# Substitutions in a nanobody modelled against a phosphotyrosine protein phosphatase I domain-containing protein

Target sequence: MNKTTKLPTALFVCVHNAGRSQMAEAFFNRLAKGKANALSAGTAPADAIDPTMVEAMREVGIDISGNKPKALTPDMVGQADVVVTMGCGAEGVCPATFVETEEWGLADPRGKPLPEVRTIRDEIRARVVELLNKVEHGNRSTR

Starting nanobody sequence: DVQLQASGGGSVQAGGSLRLSCVASQNIDDFYALGWYRQVPGSQRERVALILDGRTYYAGSVEGRFTISRDNAKNSIYLQMNNLKPEDSAVYYCRAKDEGSYWGQGTQVTVSS

Backbone model:
């Protein structure tokens, strides 16, 4: 008898859902290997994922070119077990913060050259690895 | 400023029920989110139930057994806990969220085999 029957769910939120949160979602789903799930959203979603982000992710074997930026909804926030924000708050309240959140102070990759995007991508990967370790150890150690 | 007073904890045998109450010092219509959390010593707090945008959400470990509700006239939130299991033993905290985040002081729930 182990855990809940529902997969742990992470939600990654940035402004445009075209860079940081898309990369975080993709890394999380790849590395979780079916043991946890991730979604991403933006507070002001862009029309499409930035081509430089698509290229940076292809370099590490992940194709996000088919993903569509999408707006943050209350259902996403309510269903998530962990919510990570990446600069979604301008003046006022970011809806993701209606629940407890973890803020990742990541540079905005939009408009940056590929070498700089790679640095941000790699930082996101490292943080996702750390987050997965917490989710796995928390589920195992807190029951 | 905002104060939350949680109560209703206690000891119960596995399979039993408890109802937690949380009274707010102001109108609970003013909050964006209302919830119940639990914590065992040495672990992080875990959200078990949430009211957000008129909808309710539950952790998978309690879904179907716990029900969050509210009574605006009494400025109160409740957690009905049915079919309790030893792993539900924890200190339970209510939370209200507007621009700030406010926590009750907690109430102990102990479920014995």
């Amino acid at each position: 008898m182990n855990k809940t029957t529902k997969l742990p769910t992470a939600l990654f939120v940035c402004v445009h859902n075209a860079g940081r949160s898309q990369m975080a979602e993709a890394f999380f789903n790849r590395l979780a290997k079916g043991k946890a799930n991730a979604l991403s959203a933006g507070t002001a979603p862009a029309d499409a994922i930035d081509p430089t982000m698509v290229e940076a992710m292809r370099e590490v074997g992940i194709d996000i070119s088919g993903n569509k930026p999408k707006a943050l909804t209350p259902d996403m926030v309510g269903q998530a077990d962990v919510v990570v924000t990446m600069g979604c708050g301008a003046e006022g309240v970011c809806p993701a913060t209606f629940v407890e959140t973890e803020e990742w102070g990541l540079a905005d990759p939009r408009g940056k050259p590929l070498p700089e995007v790679r640095t941000i991508r790699d930082e996101i990967r490292a943080r996702v690895v750390e987050l997965l370790n917490k989710v796995e150890h928390g589920n195992r150690s807190t029951r | 400023d905002v104060q939350l007073q949680a109560s209703g904890g206690g000891s119960v045998q596995a399979g039993g029920s408890l109802r937690l109450s949380c009274v707010a010092s102001q109108n609970i219509d003013d909050f964006y989110a209302l919830g119940w959390y639990r914590q065992v010593p040495g672990s992080q707090r875990e959200r078990v139930a949430l009211i957000l945008d008129g909808r309710t959400y539950y952790a998978g470990s309690v879904e179907g057994r716990f029900t969050i509700s509210r009574d605006n006239a009494k400025n109160s939130i409740y957690l009905q806990m049915n079919n309790l299991k030893p792993e539900d033993s924890a200190v339970y905290y209510c939370r209200a969220k507007d621009e700030g985040s406010y926590w009750g002081q907690g109430t102990q729930v102990t479920v014995s085999s």

The modelled site combined a helical stretch of the target (P74, D75, V77, G78, Q79) and the adjoining A80 with a second segment running from T97 to E100. The binder's CDR2 covered the helix, while CDR1 and CDR3 converged on target F98. From the framework, binder R47 hydrogen-bonded to the backbone of target G78 and A80, and binder W103 lay against target E100.

None of these binders was made or assayed, and all structures and binding effects were computed. Residues are numbered sequentially along each chain, not by an antibody scheme. Every substitution was made in the binder and compared with the running best, initially the starting design.

## Trial 1: A59P

Binder A59, in CDR2, had no steady contact with the target. The substitution was predicted to enhance affinity and was carried forward. P59 only grazed target D81, and binder A33 loosened against target F98. So little new contact hardly explains the gain, though proline may have helped by restricting the backbone.

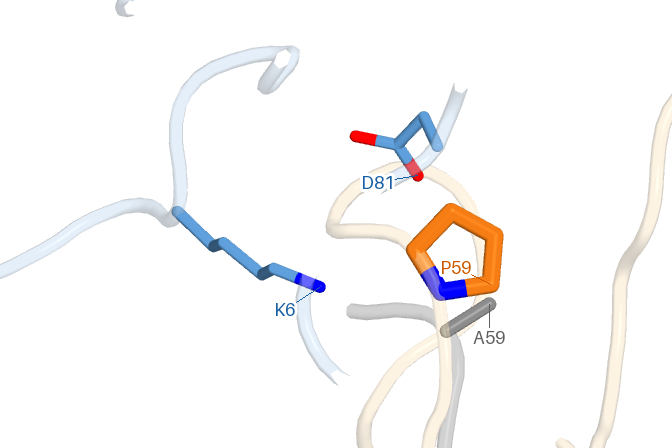
A59P near target K6 and D81, with the old side chain in gray, the new one in orange and target residues in blue. Throughout, dashed lines are the polar contacts of just the one model drawn; a bond that most other predictions lack is treated as absent in the text.

## Trial 2: K97T

Binder K97, in CDR3, rested against target F98. As a result of K97T, predicted affinity decreased, and lysine stayed. No reliable binding pose emerged, so the contacts could not explain why threonine fared worse in this background.

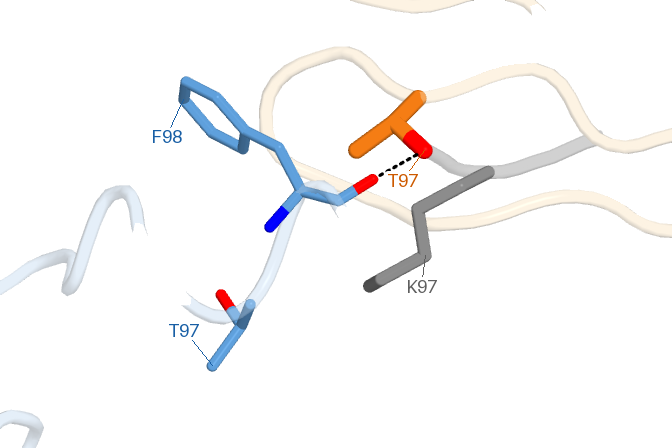
K97T with target T97 and F98.

## Trial 3: A33G

Binder A33, in CDR1, made only marginal contact with target F98. Relative to the running best, A33G was predicted to be strongly detrimental to binding and was discarded. The complex had no well-defined arrangement. Glycine removes a methyl group and frees the backbone, so alanine may have been supporting the shape of the loop beside the target's ring.

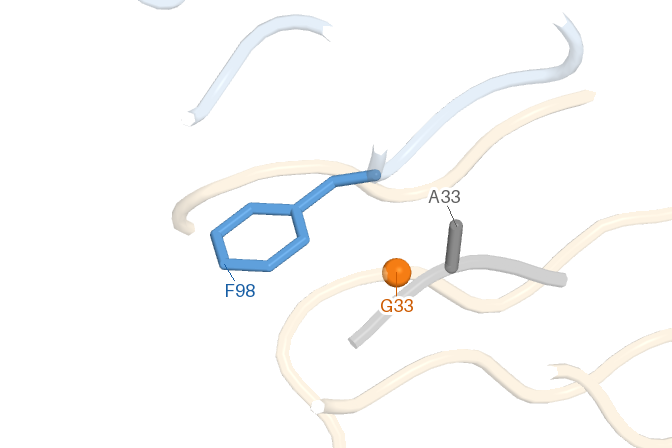
A33G with target F98.

## Trial 4: D53E + P59G

In CDR2, binder D53 lay against target P74, and binder P59 brushed target D81. The pair was predicted to reduce affinity and was not kept. E53 still met P74, but G59 had no steady contact, and the pose shifted. Trading a rigid proline for a flexible glycine was a plausible cause, although the two effects were not separated.

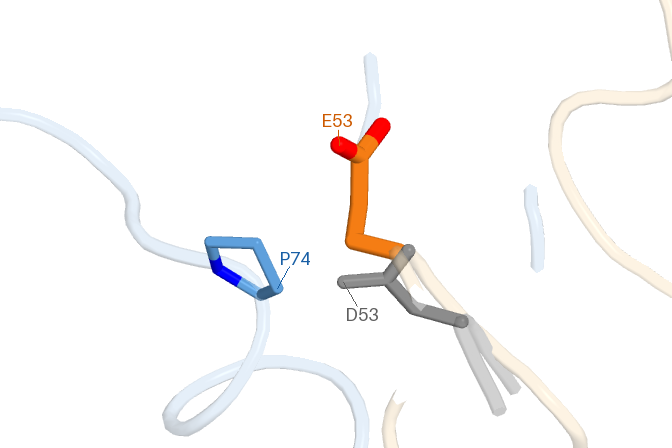
D53E with target P74.

## Trial 5: L52R

Binder L52, in CDR2, packed against target V77 and F98, bridging the two parts of the site. With L52R, predicted affinity fell sharply, and leucine was retained. The variant could not be placed reliably on the target. A long, charged side chain was probably a poor match for this nonpolar patch.

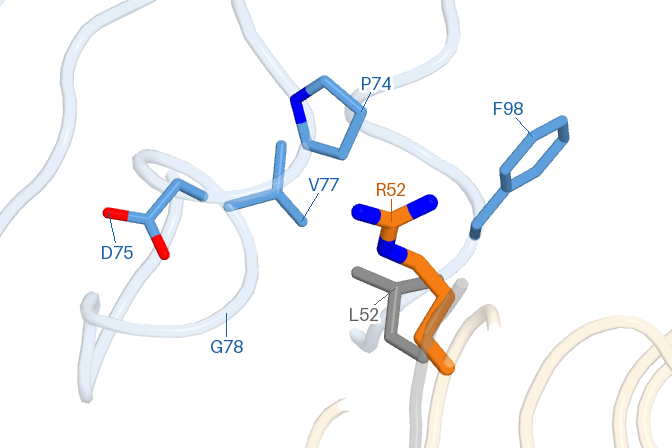
L52R laid onto the earlier design's pose, with target P74, D75, V77, G78 and F98.

## Trial 6: K97I

This trial replaced binder K97, still against target F98, with isoleucine. The substitution was expected to harm binding greatly and was dropped. Its pose was uncertain, leaving the cause unclear, but a more hydrophobic side chain was apparently not enough to exploit the neighbouring ring.

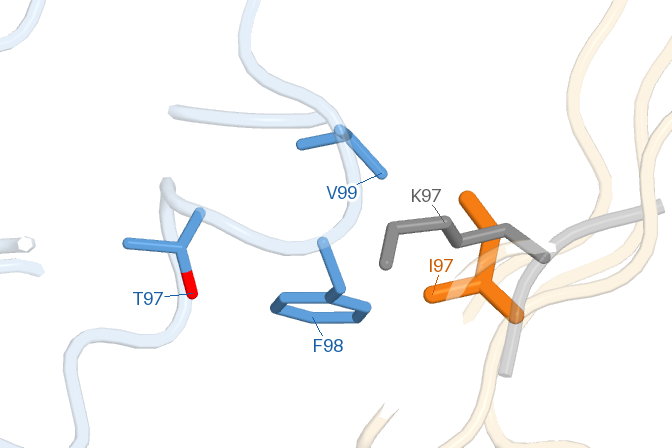
K97I with target T97, F98 and V99.

## Trial 7: D53N + R55L

Binder D53 touched target P74, while binder R55, also in CDR2, formed a salt bridge with target D75. The pair was predicted to reduce affinity severely and was rejected. No dependable pose was found. Leucine cannot form that salt bridge, and asparagine removes a second charge from the loop, so either substitution could have contributed.

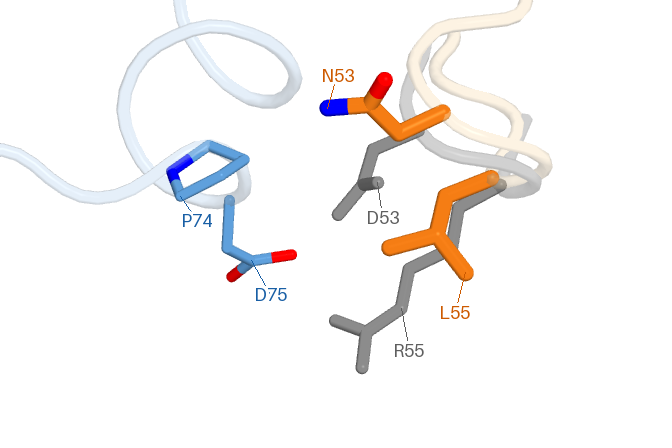
D53N + R55L laid onto the earlier design's pose, with target P74 and D75.

## Trial 8: K97R

Arginine preserved the positive charge of binder K97, the neighbour of target F98. As a result of the exchange, computed affinity decreased, and the running best stood. Yet R97 kept the packing on F98 and hydrogen-bonded to the backbone of target T97, while binder Y37 gained a hydrogen bond to target E100. These contacts did not explain the decline, a reminder that added hydrogen bonds need not improve a design.

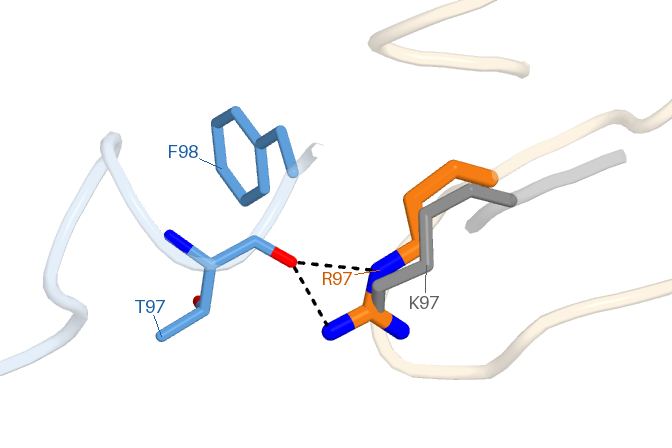
K97R with target T97 and F98.

## Trial 9: Y32I + D53E

Binder Y32, in CDR1, lay against target F98, and binder D53 against target P74. Together the substitutions were predicted to benefit binding, and both joined P59 in the running best. I32 and E53 kept their predecessors' partners. Isoleucine may have fitted the ring better, or the longer glutamate may have sat more comfortably beside the proline. D53E had also appeared in trial 4, but neither substitution was tried alone, so neither could take the credit.

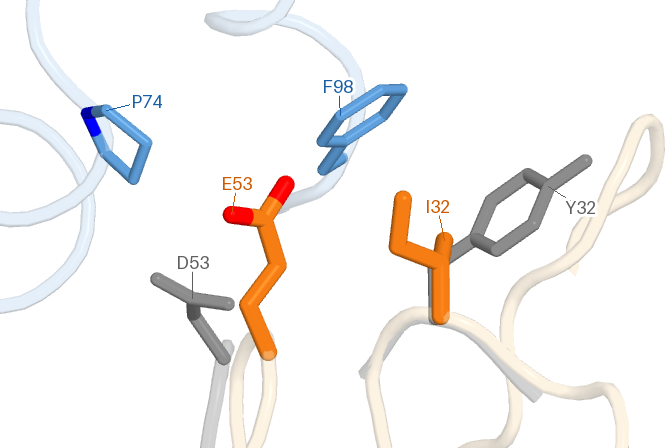
Y32I + D53E with target P74 and F98.

## Trial 10: Y57F + R95N

Binder Y57, in CDR2, hydrogen-bonded to target D75 and packed along D75, G78 and Q79. Binder R95, in CDR3, hydrogen-bonded to the backbone of target F98 and touched V99. The combination was predicted to lower affinity greatly and was set aside. The binder no longer had a clear position on the target. Phenylalanine lacks the hydroxyl and asparagine lacks arginine's reach, so anchors on both parts of the site may have been lost at once.

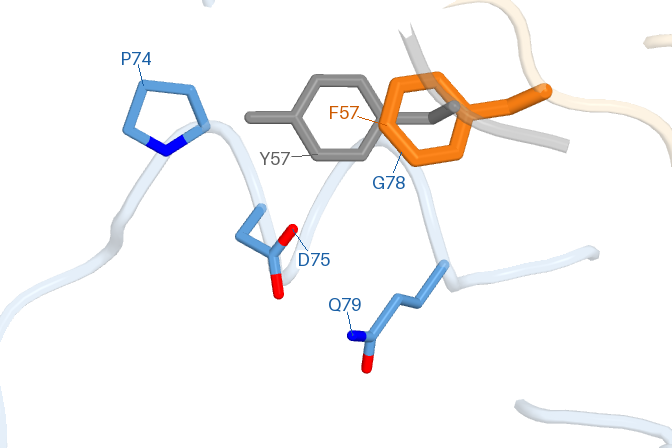
Y57F with target P74, D75, G78 and Q79.

## Trial 11: L50M + Y57R

Binder L50, in CDR2, contacted target G78 and V99, while binder Y57 lay along the helix, bonded to target D75. With both replaced, predicted affinity dropped steeply, and neither substitution was kept. The pose was unresolved. Arginine could in principle pair with D75, but two flexible side chains may have fitted less well than the leucine and the ring. Their separate effects remained unknown.

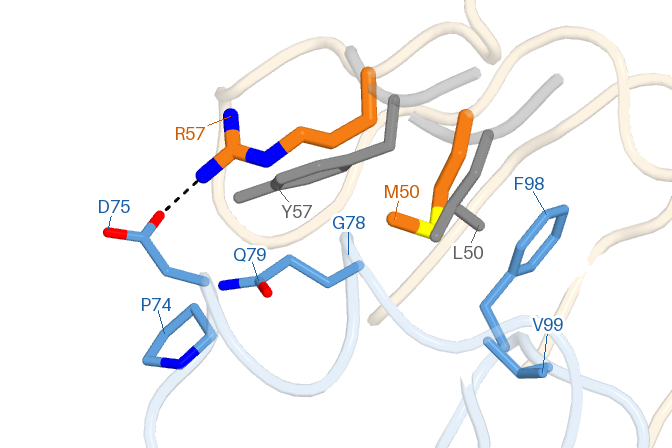
L50M + Y57R with target P74, D75, G78, Q79, F98 and V99.

## Trial 12: L52I

In the running best, binder L52 touched target P74, V77 and F98. Its isomer isoleucine was predicted to be detrimental to binding and was not adopted. I52 reached only F98, and binder R47 lost its hydrogen bond to the backbone of target G78. Isoleucine branches closer to the backbone, so this result and L52R together suggested a need for leucine's shape as well as its nonpolar character.

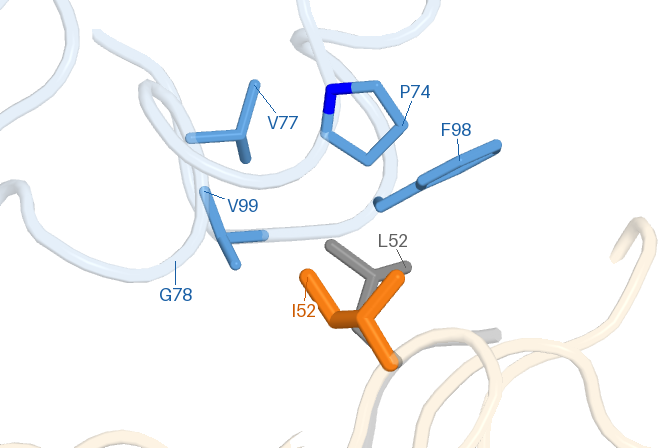
L52I with target P74, V77, G78, F98 and V99.

## Trial 13: Y58E

Binder Y58, in CDR2, hydrogen-bonded to target K6 through its own backbone. Glutamate was predicted to reduce affinity markedly, and tyrosine remained. E58 made no steady contact, and the bond from binder R47 to target G78 again disappeared. Since glutamate has the same backbone groups, the effect was probably indirect, with the tyrosine ring helping to hold this segment in place.

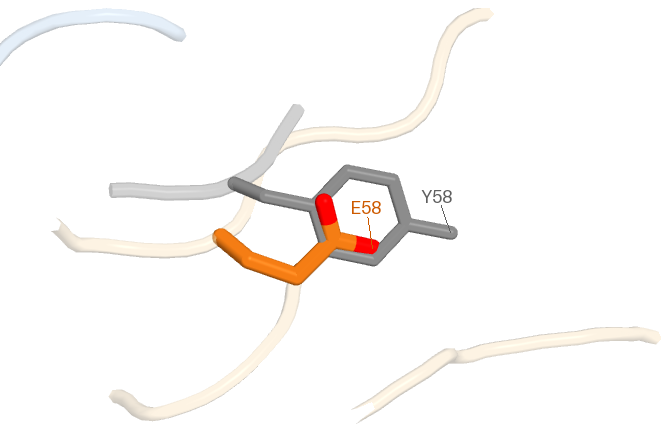
Y58E, with no target residue close enough to be drawn.

## Trial 14: D98H

Binder D98, in CDR3, had no steady target contact. As a result of D98H, predicted affinity increased, and the variant became the running best. H98 made no steady contact either, but binder R47 gained a hydrogen bond to the backbone of target V77, and binder R95 formed a salt bridge with target E100. Removing a nearby negative charge may have freed R95 to engage the target's glutamate.

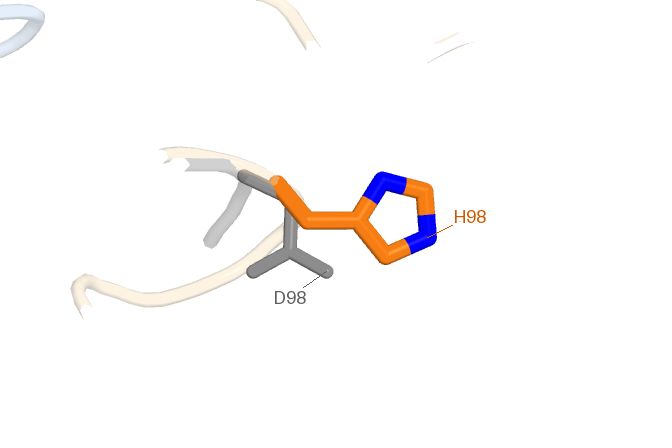
D98H, with no target residue close enough to be drawn.

## Trial 15: Y57Q

This trial changed only binder Y57, which bonded to target D75 and covered G78 and Q79. Y57Q was expected to be highly detrimental to binding and was discarded. No convincing pose resulted. Glutamine can donate a hydrogen bond, but it probably could not replace the broad ring lying against the helix.

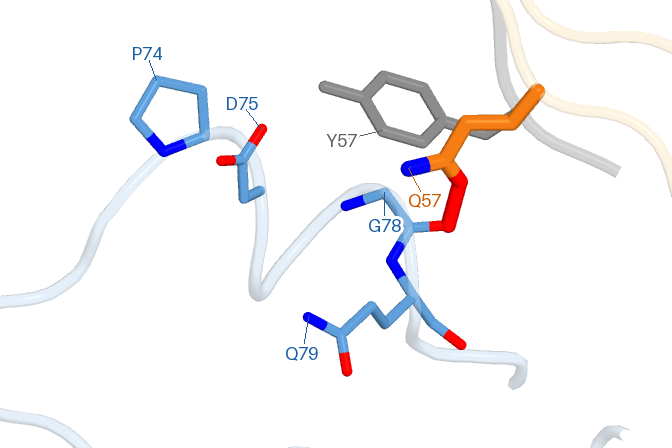
Y57Q with target P74, D75, G78 and Q79.

## Trial 16: Y57V

Valine was next placed at binder position 57, where tyrosine contacted target D75, G78 and Q79. The prediction was a large loss of affinity, and the running best was unchanged. The pose was again indeterminate. Valine offers neither a hydroxyl nor much reach, and the variants at this position were all consistent with a need for both ring and hydrogen bond.

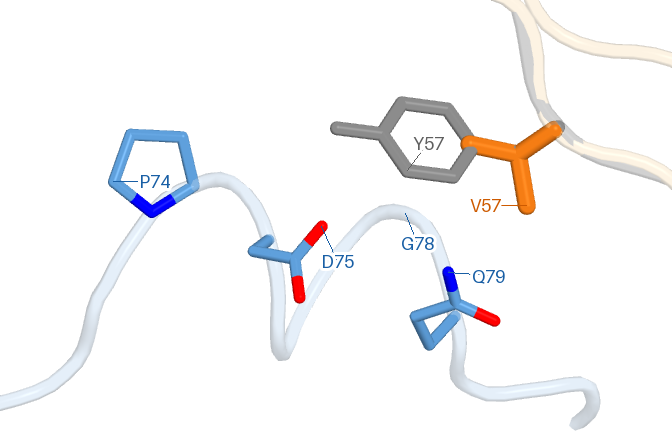
Y57V laid onto the earlier design's pose, with target P74, D75, G78 and Q79.

## Trial 17: K97T

Binder K97 still packed against target F98, but the running best had acquired I32, E53 and H98 since trial 2. This time K97T raised predicted affinity and was kept. Binder T97 preserved the packing and added a hydrogen bond to the backbone of target F98. Binder A33 regained its packing on that ring, and binder R45 formed a salt bridge with target E100 as binder R95 lost its own. The reversal showed that the outcome depended on the background. Neighbouring H98 may have helped position the threonine, but this was not isolated.

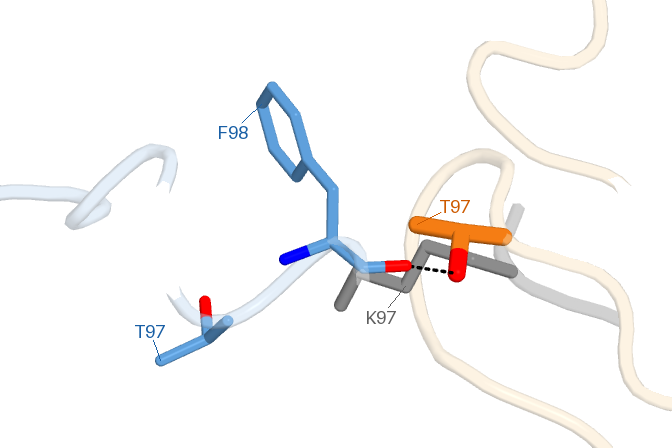
K97T with target T97 and F98.

## The resulting design

The best design overall carried Y32I + D53E + A59P + K97T + D98H. Its predicted binding was far better than that of the start, and its interface was modelled with confidence.

Final sequence: DVQLQASGGGSVQAGGSLRLSCVASQNIDDFIALGWYRQVPGSQRERVALILEGRTYYPGSVEGRFTISRDNAKNSIYLQMNNLKPEDSAVYYCRATHEGSYWGQGTQVTVSS

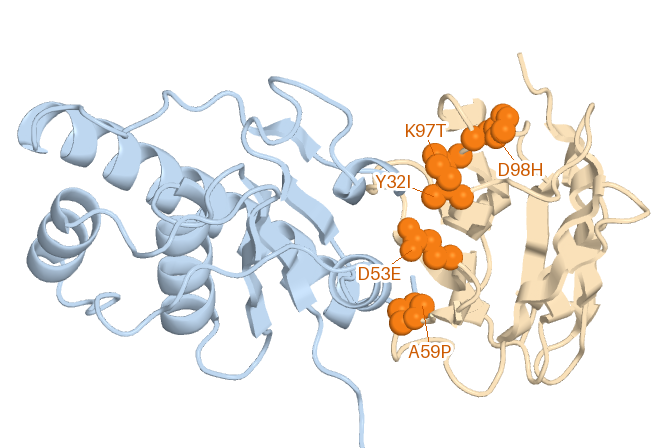
The whole final complex, with the target in pale blue, the binder in pale orange and the side chains that differ from the start as orange spheres.

## What the target wants from a binder

The predictions favored close packing around target F98, supplied by binder I32, A33, L52 and T97, with binder R95 and T97 bonding to its backbone. Along the target helix, they favored leucine at binder position 52, against P74 and V77, and tyrosine at 57, bonded to D75 and covering G78 and Q79. Binder E53 met target P74, and binder L50 met target V99.

The framework also carried part of the modelled interface, although these positions were never varied. Binder R47 bonded to the backbone of target V77, G78 and A80, binder Y37, R45 and W103 surrounded target E100, and binder E46 paired with target R143.

At positions with little direct contact, the predictions favored proline at binder position 59, tyrosine at 58 and histidine over aspartate at 98. They disfavored glycine at 33, arginine or isoleucine at 52 and 97, and every tried replacement of Y57. Threonine at 97 was favored only once the other substitutions were in place.